# Substitutions in an antibody Fv against a NinB family protein

The target is a NinB family protein from Hyphomicrobiales, possibly a single domain of it: MSDRFVDTEQARQMLILFIQAQKLPFTATLAPGKHRTTAQNRLQRKWMTEIAEQMPDEKAEYWRGYCKLRFGVPMLRAENEEFRAKYDAVVKPLSYEQKIAIMSEPLDLPVTRIMTTKQKTAYLDEIFRHFSEQGVILTIPDDPSLIGQPERRKVA

The starting Fv, with each chain numbered sequentially: VH: EVQLVESGGGLVQPGRSLRLSCAASGFNFGLYEMHWVRQAPGKGLEWVSGIKPLFDTTGYADSVKGRFTISRDNAKNSLYLQMNSLRAEDTALYYCAKLKFSPDDGSYFFDVWGQGTMVTVSS VL: DIQMTQSPSSVSASVGDRVTITCRATQGISSNLAWYQQKPGKAPKLLIYAASSLQSGVPSRFSGSGSGTDFTLTISSLQPEDFATYYCQQSYDEPFTFGGGTKVEIK

The two are predicted to dock like this:
């Protein structure tokens, strides 16, 4: 499976040549948007796995819900008045266990999906700091600046 | 004890360059977003630049964009500001400041400041 | 950019007076506002974060209120050590901007 970010006319032409060289049949998906979001989501998923490996009392899905509740919700509540009003009326009164349950699959309350790119970068920074201070080792990409900036994927 | 100590200020002519340093101690420097804030003599506070801890994302005030470059060396617990093409209006006391996040409130603020280093740009 | 308008620019007051300082943002910043105290020759010191949360070690006579665009710092009973300049600062979006300052002076 190949994943290509196309932000220039040259990159578009290279994608066309790649498609022309592929053997039929194949499936292709085009999505509008910023490749940076995909890289951030992959990093977050990797970190949830690494946390669960080093803090094995809970699974990766629990830690994903924990991070959404501890860091994501405060960021959204601070910057999104509609989210704050509805969250505080409906979710805030719930028990901790109920809050974690709605942050996780299958309910999966939208938190990171409605964050801006700046909020998502800040969210990753706070996750990293929180677990690093507890002695958890999280893997940083070879070029971490690409996670916080638009990224041009290189063809291998 | 958390401390930030700036250095590298001085008297320079317009158009010249200067490099400021901020030595950090008492906290895990590499985990925190760091900023420069300046104060012209007798004037208020002006944000200059910031740098995130992990992803080398930087921000600049419009008045310095293209002339100043913020950087960090986490191994040396040090923050830097390279100031090129200096102008008289860059004359100020330059503070290094640590950004903190409150999970309870979801907000950021500068919890620790250095003493400042003075930059004077004059013919 | 978000501009912060602070008033008054100065206040002449006596020990024991109640002092109120206001700060207005040009757009909504929710509660992303901090207040700093600065004494002559010293760095700013954090007093209030998140509009109303008191920093550790700051006397309870300092309080902050407001949300959205309008914010207030109140000193309930002014003490000799409170004569200083006070700045508000928004942390909602870069560039982080400060109010123009309010100098609290001895009457």
């Amino acid at each position: 499976m190949s994943d290509r970010f196309v932000d220039t006319e040259q990159a578009r032409q290279m994608l066309i040549l790649f498609i022309q060289a592929q053997k039929l049949p194949f499936t292709a998906t085009l999505a509008p948007g910023k490749h940076r979001t995909t890289a951030q989501n992959r990093l977050q998923r990797k970190w949830m796995t690494e946390i669960a490996e080093q803090m094995p009392d809970e699974k990766a899905e629990y830690w994903r819900g924990y991070c959404k509740l501890r860091f994501g919700v405060p960021m959204l509540r601070a910057e999104n008045e509609e989210f704050r009003a509805k969250y505080d009326a409906v979710v805030k009164p719930l028990s901790y266990e109920q809050k974690i349950a709605i942050m996780s699959e299958p309910l999966d309350l939208p938190v990171t999906r409605i964050m801006t790119t700046k909020q998502k970068t800040a969210y990753l920074d706070e996750i990293f700091r929180h677990f690093s201070e507890q002695g958890v080792i999280l893997t940083i990409p070879d070029d971490p600046s690409l996670i916080g900036q638009p990224e041009r994927r290189k063809v291998a | 004890e958390v401390q930030l100590v700036e250095s590298g200020g001085g008297l320079v002519q317009p158009g010249r360059s200067l490099r400021l340093s901020c030595a950090a101690s008492g906290f895990n420097f590499g985990l925190y977003e760091m900023h420069w804030v300046r104060q012209a003599p007798g004037k208020g506070l002006e944000w200059v630049s910031g740098i995130k801890p992990l992803f080398d994302t930087t921000g600049y005030a419009d008045s310095v964009k293209g002339r100043f470059t913020i950087s960090r060396d986490n191994a040396k617990n040090s923050l830097y500001l390279q100031m090129n093409s200096l102008r008289a209006e860059d004359t100020a006391l330059y503070y290094c400041a640590k950004l903190k996040f409150s999970p309870d409130d979801g907000s950021y603020f500068f919890d620790v400041w250095g003493q400042g280093t003075m930059v004077t740009v004059s013919s | 950019d978000i501009q912060m308008t602070q008033s008054p620019s100065s206040v002449s007051a006596s020990v024991g007076d109640r002092v109120t300082i206001t700060c207005r943002a040009t757009q909504g910043i929710s509660s992303n506002l901090a207040w700093y105290q600065q004494k002559p020759g010293k760095a700013p010191k954090l007093l209030i974060y998140a509009a109303s949360s008191l920093q550790s070690g700051v006397p309870s006579r300092f309080s902050g209120s407001g949300s959205g665009t309008d914010f207030t710092l109140t000193i309930s009973s002014l003490q000799p050590e409170d004569f200083a300049t006070y700045y508000c600062q928004q942390s909602y979006d870069e560039p982080f901007t400060f109010g123009g300052g309010t100098k609290v002076e001895i009457k």

All structures and binding outcomes here are computational predictions, and none has been measured.

## Round 1: heavy T57I + D104S

Heavy Thr57 (CDR-H2) grazes target Gly148 and Gln149, and heavy Asp104 (CDR-H3) grazes target Arg77. Predicted affinity is about maintained, so the starting design remains the running best. Both replacements also make only glancing contact, which probably explains the indifference.

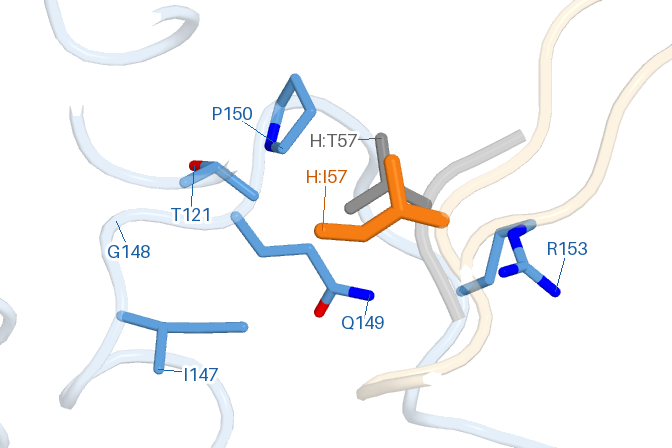
Heavy T57I near target Thr121, Gln149 and Arg153, with the old side chain gray, the new one orange and target residues blue. The close-ups each come from a single predicted structure, whose polar contacts are dashed; the text follows the consensus of the predictions, so the two can differ.

## Round 2: heavy K52V + T57Y

Heavy Lys52 (CDR-H2) rests on target Thr121 and forms a salt bridge with Asp125, while heavy Thr57 is peripheral. The modelled complex forms far less readily, and the pair is dropped. No reliable pose emerges. Valine cannot replace the salt bridge, though the bulky tyrosine may also contribute.

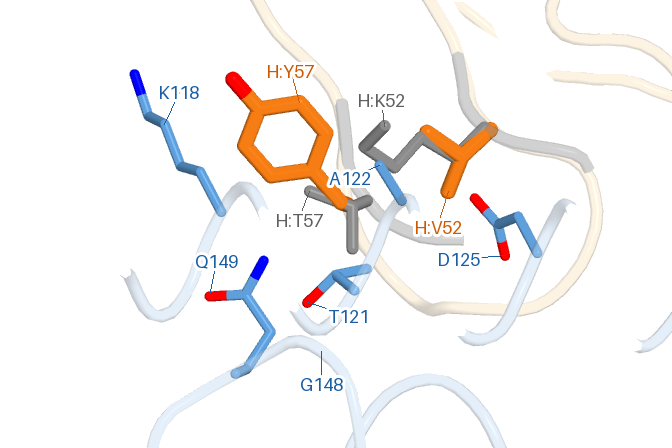
Heavy K52V + T57Y, overlaid on the earlier pose, near target Thr121, Asp125 and Gln149.

## Round 3: heavy L31A + K52R

Heavy Leu31 (CDR-H1) lies against target Phe128, Arg129, Ser132 and Glu133, and heavy Lys52 pairs with target Asp125. The predicted affinity exceeds that of the running best, so both substitutions are kept.

In a shifted pose, heavy Ala31 retains only target Phe128 and Arg129, while heavy Tyr32 adds packing against target Glu133. Heavy Arg52 keeps lysine's contacts. Its guanidinium may suit the carboxylate better, but the two effects cannot be separated.

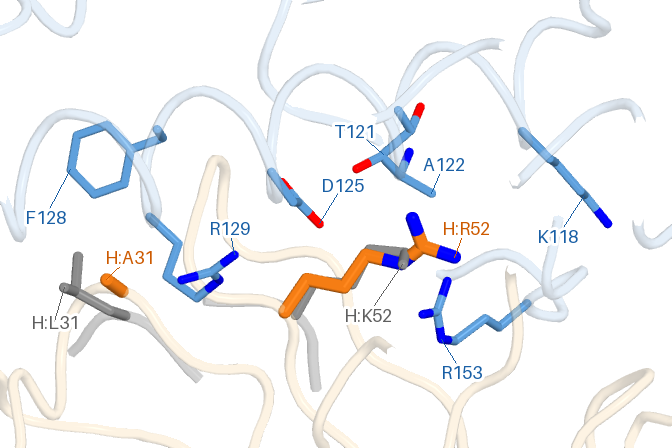
Heavy L31A + K52R with target Thr121, Asp125, Phe128 and Arg129.

## Round 4: heavy R52W + light S30D

Heavy Arg52 bridges to target Asp125, and light Ser30 (CDR-L1) brushes target Ala78 and Arg84. What follows is a large predicted impairment, and neither is kept. The model finds no convincing pose. Exchanging the positive charge for a bulky ring is a plausible cause.

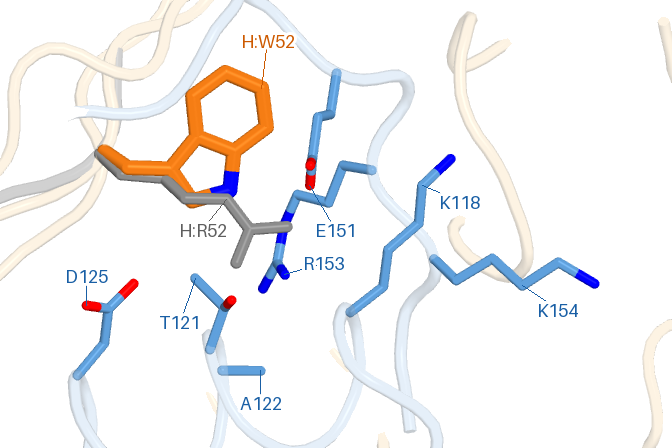
Heavy R52W, overlaid on the earlier pose, near target Thr121 and Asp125.

## Round 5: heavy F55D + D56S

In CDR-H2, heavy Phe55 sits against target Leu43, Ile140 and Leu146, while heavy Asp56 skims target Ile147 and Gly148. Predicted affinity falls sharply, leaving the running best unchanged. There is no dependable pose, probably because a carboxylate is costly to bury in this hydrophobic patch.

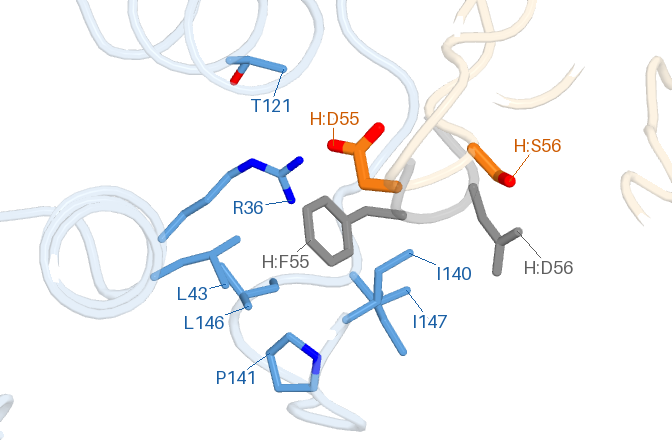
Heavy F55D + D56S, overlaid on the earlier pose, near target Leu43, Ile140 and Leu146.

## Round 6: heavy F101W + light F96D

Heavy Phe101 (CDR-H3) contacts target Met75 and Glu126, and light Phe96 (CDR-L3) contacts target Val155. The complex is expected to form much less readily, so both are discarded. No pose is trustworthy. Tryptophan may be too large, or aspartate may disturb a site that usually helps pair the heavy and light chains.

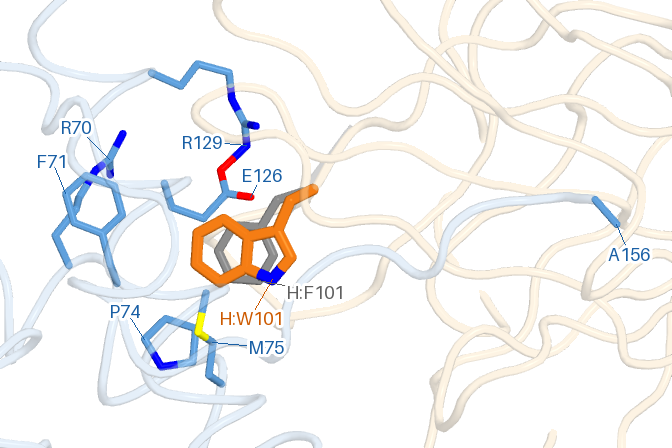
Heavy F101W near target Met75 and Glu126.

## Round 7: heavy E33A + R52E

Heavy Glu33 (CDR-H1) pairs with target Arg153 but lies near the like-charged Asp125, the partner of heavy Arg52. The computed affinity trails far behind the running best, which stays.

Heavy Ala33 makes no stable contact, heavy Glu52 faces target Asp125, and heavy Phe55 loses its hydrophobic patch. Turning attraction into repulsion at heavy 52 likely dislodges the loop.

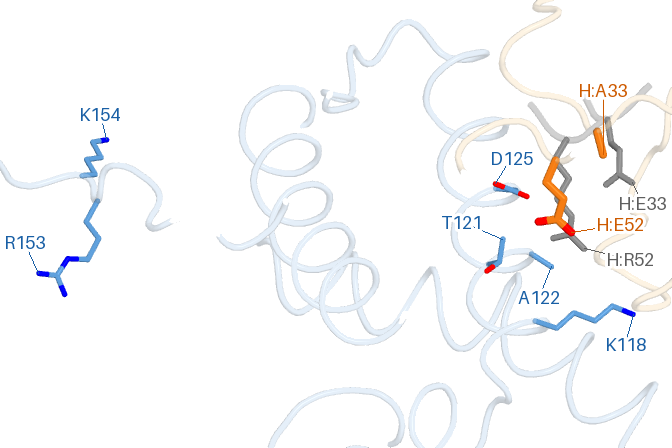
Heavy E33A + R52E near target Asp125 and Arg153.

## Round 8: heavy E33W + light S30Y

Heavy Glu33 again sits between target Arg153 and Asp125, and light Ser30 hardly reaches the target. The prediction is enhanced binding, and this becomes the running best.

Light Tyr30 lies against target Ala78 and Glu79 and hydrogen bonds to the Glu79 backbone. Heavy Trp33 has no lasting contact, but as the pose shifts, heavy Leu54 gains target Leu124 and Asp125, and heavy Tyr108 gains target Ala122. The new tyrosine contacts, relief of charge repulsion, or both could be responsible.

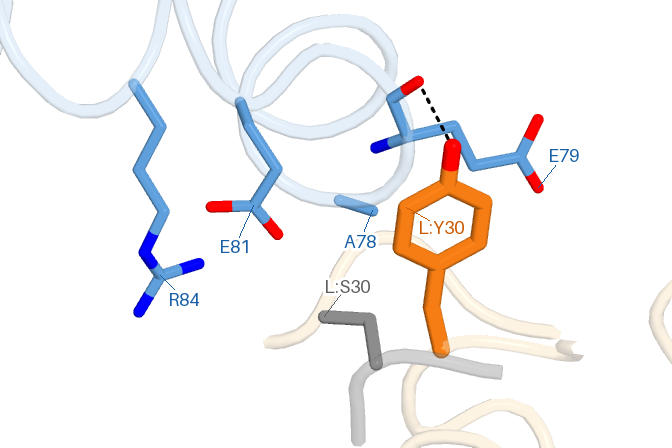
Light S30Y with target Ala78 and Glu79.

## Round 9: heavy F29L + A31Y

In CDR-H1, heavy Phe29 has no consistent target contact, and heavy Ala31 touches target Phe128 and Arg129. Predicted affinity increases, and both substitutions carry forward.

Heavy Tyr31 extends across target Ser132 and Glu133 as well, and a pose shift brings heavy Pro53 onto target Phe128. Broader coverage of this helix is a likely reason, though heavy Leu29, still out of contact, could help by reshaping the loop.

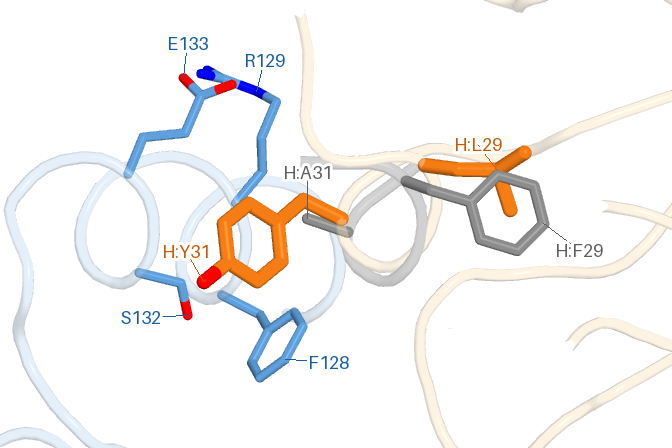
Heavy F29L + A31Y near target Phe128, Arg129, Ser132 and Glu133.

## Round 10: heavy R52K + light N32Y

Heavy Arg52 engages target Thr121 and Asp125, and light Asn32 (CDR-L1) hydrogen bonds to target Glu79. The modelled complex forms less readily, so the pair is dropped.

Heavy Lys52 now only grazes its partners. Light Tyr32 keeps the Glu79 bond and adds packing, but light Tyr30 loses its backbone bond, light Tyr92 loses its Glu79 packing, and heavy Tyr108 leaves target Ala122. Lysine may fit this pose less well, or the added ring may crowd its neighbours.

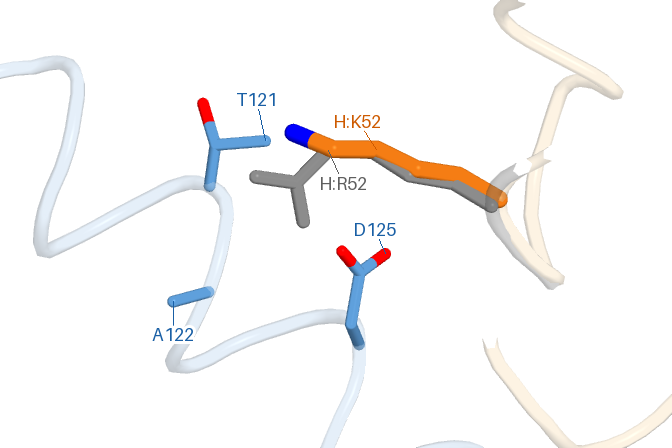
Heavy R52K with target Thr121, Ala122 and Asp125.

## Round 11: heavy L54S + D104A

Heavy Leu54 (CDR-H2) nestles among target Trp47, Leu124, Asp125, Phe128 and Ile140, while heavy Asp104 skims target Arg77. The predicted affinity lies far below that of the running best, and neither is retained.

Both new residues lose contact, the pose moves, and heavy Tyr31 and Phe55 shed hydrophobic partners. Since heavy 104 tolerated serine in round 1, the emptied leucine pocket is the likelier cause.

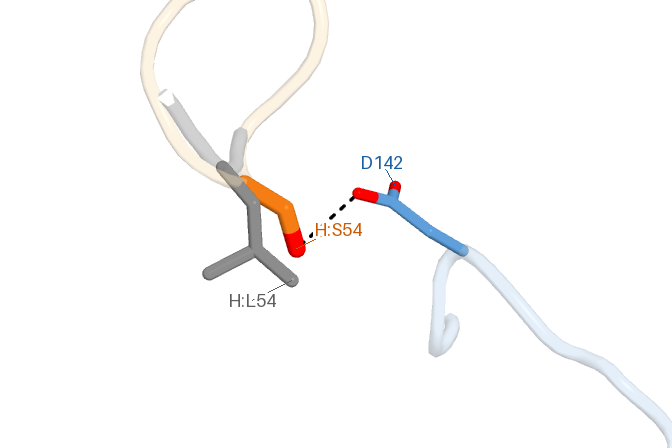
Heavy L54S, with the old binder overlaid on the new pose and target Asp142 drawn.

## Round 12: heavy Y31F + F101E

Heavy Tyr31 spans the target helix from Phe128 to Glu133, and heavy Phe101 covers target Met75 and Glu126. Severe impairment is predicted, so the running best stands.

In the altered pose, heavy Phe31 loses only target Phe128. Heavy Glu101 leaves target Met75 and puts a negative charge beside Glu126, from which heavy Tyr108 disengages. That repulsion probably matters more than the missing hydroxyl.

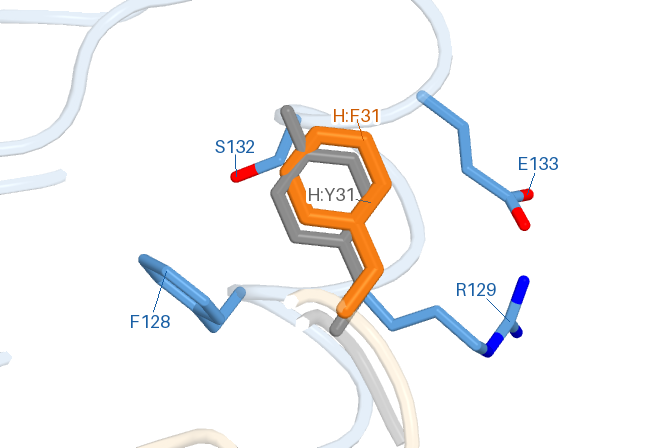
Heavy Y31F with target Phe128, Arg129, Ser132 and Glu133.

## Round 13: heavy P103R + light Y92N

Heavy Pro103 (CDR-H3) brushes target Arg70 and Pro74. Light Tyr92 (CDR-L3) rests on target Glu79 and hydrogen bonds through its backbone to target Lys118. Predicted affinity is essentially maintained, and the pair is not adopted.

Heavy Arg103 meets target Phe71 and Arg70, despite the latter's like charge. Light Asn92 keeps only the backbone bond, and light Tyr30 loses its bond to target Glu79. Gains and losses may cancel.

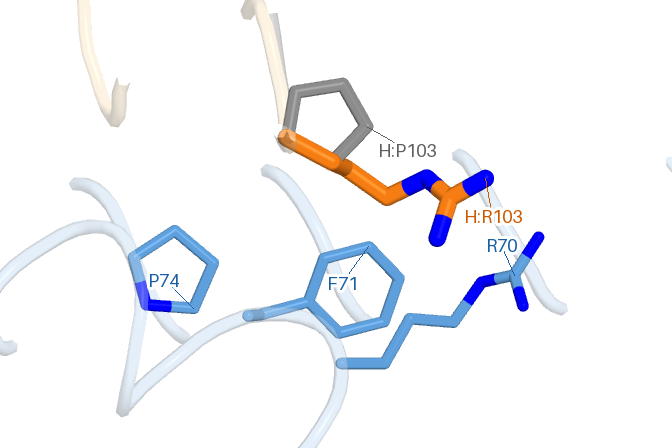
Heavy P103R with target Arg70, Phe71 and Pro74.

## Round 14: heavy Y31M + Y108P

Heavy Tyr31 covers the helix around target Arg129, while heavy Tyr108 (CDR-H3) contacts target Ala122 and hydrogen bonds to Glu126. The complex is predicted to form far less readily, and both are discarded. No credible pose is found. Heavy 31 has accommodated leucine and alanine, so suspicion falls on proline, which removes the hydrogen bond and may distort the loop.

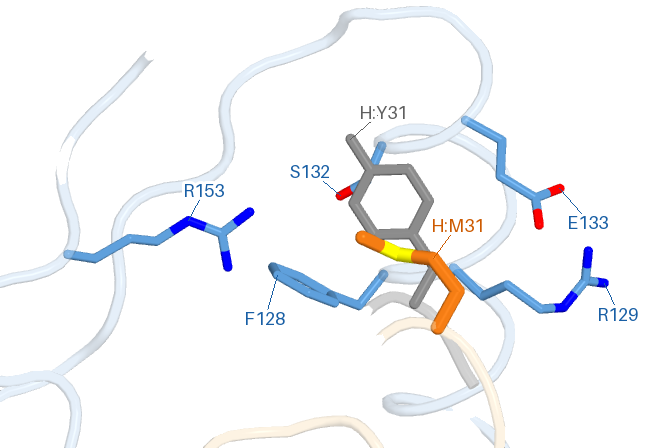
Heavy Y31M near target Phe128, Arg129, Ser132 and Glu133.

## Round 15: heavy R52A + L54R

Heavy Arg52 holds target Asp125, and heavy Leu54 fills the adjacent pocket. The computed affinity falls well short of the running best, which stays.

Heavy Ala52 loses contact. Heavy Arg54 takes over the salt bridge and still touches target Trp47, Leu124 and Phe128, but the pose shifts, parting heavy Phe55 from target Leu146 and light Asn32 from target Glu79. Apparently the charge has to come from the right position.

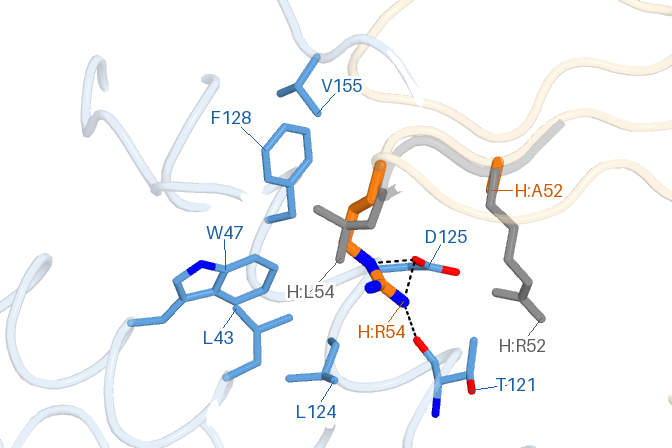
Heavy R52A + L54R with target Trp47, Leu124, Asp125 and Phe128.

## Round 16: heavy D105H + light Y92R

Heavy Asp105 (CDR-H3) grazes target Ala78, and light Tyr92 contacts target Glu79 and Lys118. Little net effect is predicted, so the running best is unchanged.

The pose shifts, with heavy His105 still peripheral. Light Arg92 keeps the backbone bond to target Lys118 despite their like charges. As in round 13, this suggests the backbone matters more here than the side chain.

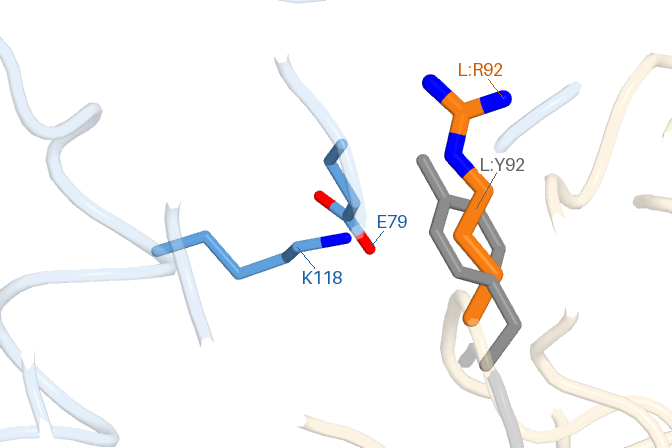
Light Y92R with target Glu79 and Lys118.

## Round 17: heavy Y31D + Y32F

Heavy Tyr31 spans target Phe128 to Glu133, while heavy Tyr32 (CDR-H1) contacts target Arg129 and hydrogen bonds to Glu133. Predicted affinity decreases, and neither is kept. Both new residues touch only target Arg129. Reduced coverage and the lost hydroxyl bond probably share the cost.

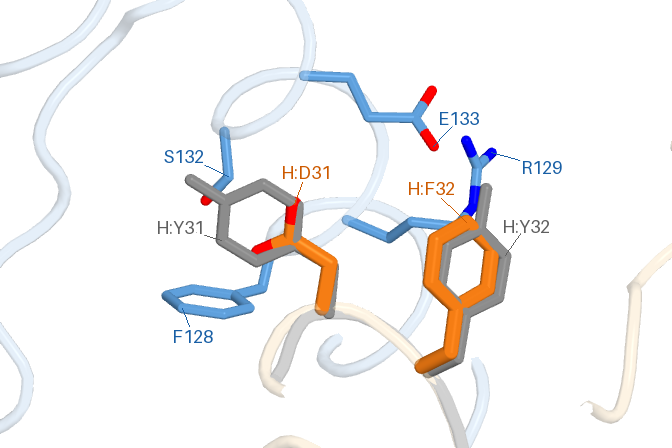
Heavy Y31D + Y32F with target Phe128, Arg129, Ser132 and Glu133.

## The overall best design

The round 9 design is best, carrying heavy F29L + L31Y + E33W + K52R and light S30Y. It is predicted to bind far better than the start, with a confidently modelled interface.

Its sequence: VH: EVQLVESGGGLVQPGRSLRLSCAASGFNLGYYWMHWVRQAPGKGLEWVSGIRPLFDTTGYADSVKGRFTISRDNAKNSLYLQMNSLRAEDTALYYCAKLKFSPDDGSYFFDVWGQGTMVTVSS VL: DIQMTQSPSSVSASVGDRVTITCRATQGIYSNLAWYQQKPGKAPKLLIYAASSLQSGVPSRFSGSGSGTDFTLTISSLQPEDFATYYCQQSYDEPFTFGGGTKVEIK

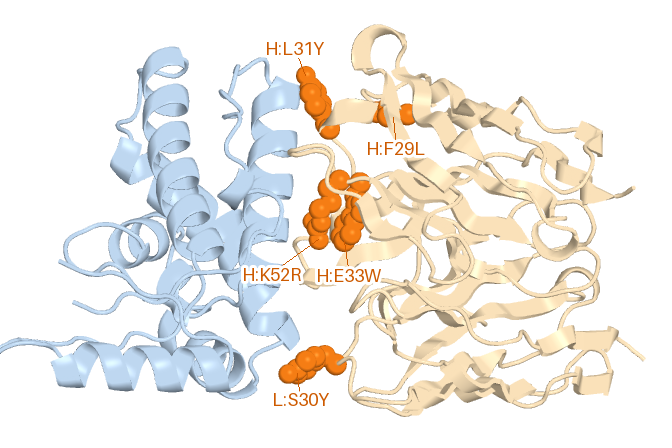
The whole final complex, with the target pale blue, the binder pale orange and side chains that differ from the start as orange spheres.

## What this target wants

Substitutions came in pairs, so individual preferences are inferences. The predictions favor a positive residue at heavy 52, preferably arginine, facing target Asp125. Beside it, they favor hydrophobic residues: heavy Leu54 against target Trp47, Leu124 and Phe128, and heavy Phe55 against target Ile140, Leu146 and Ile147.

Aromatics carry much of the rest. Heavy Tyr31 and Tyr32 cover target Phe128 to Glu133, heavy Phe101 meets target Met75, and heavy Tyr108 bonds to target Glu126. Light Tyr30 and Asn32 hold target Glu79, while light Asp93 and the light 92 backbone engage target Lys118. Heavy 57 and 103 to 105 tolerate some change.

The predictions disfavor acidic residues facing target Asp125 or Glu126, polar or charged residues at heavy 54 and 55, loss of the heavy 52 charge, and proline at heavy 108.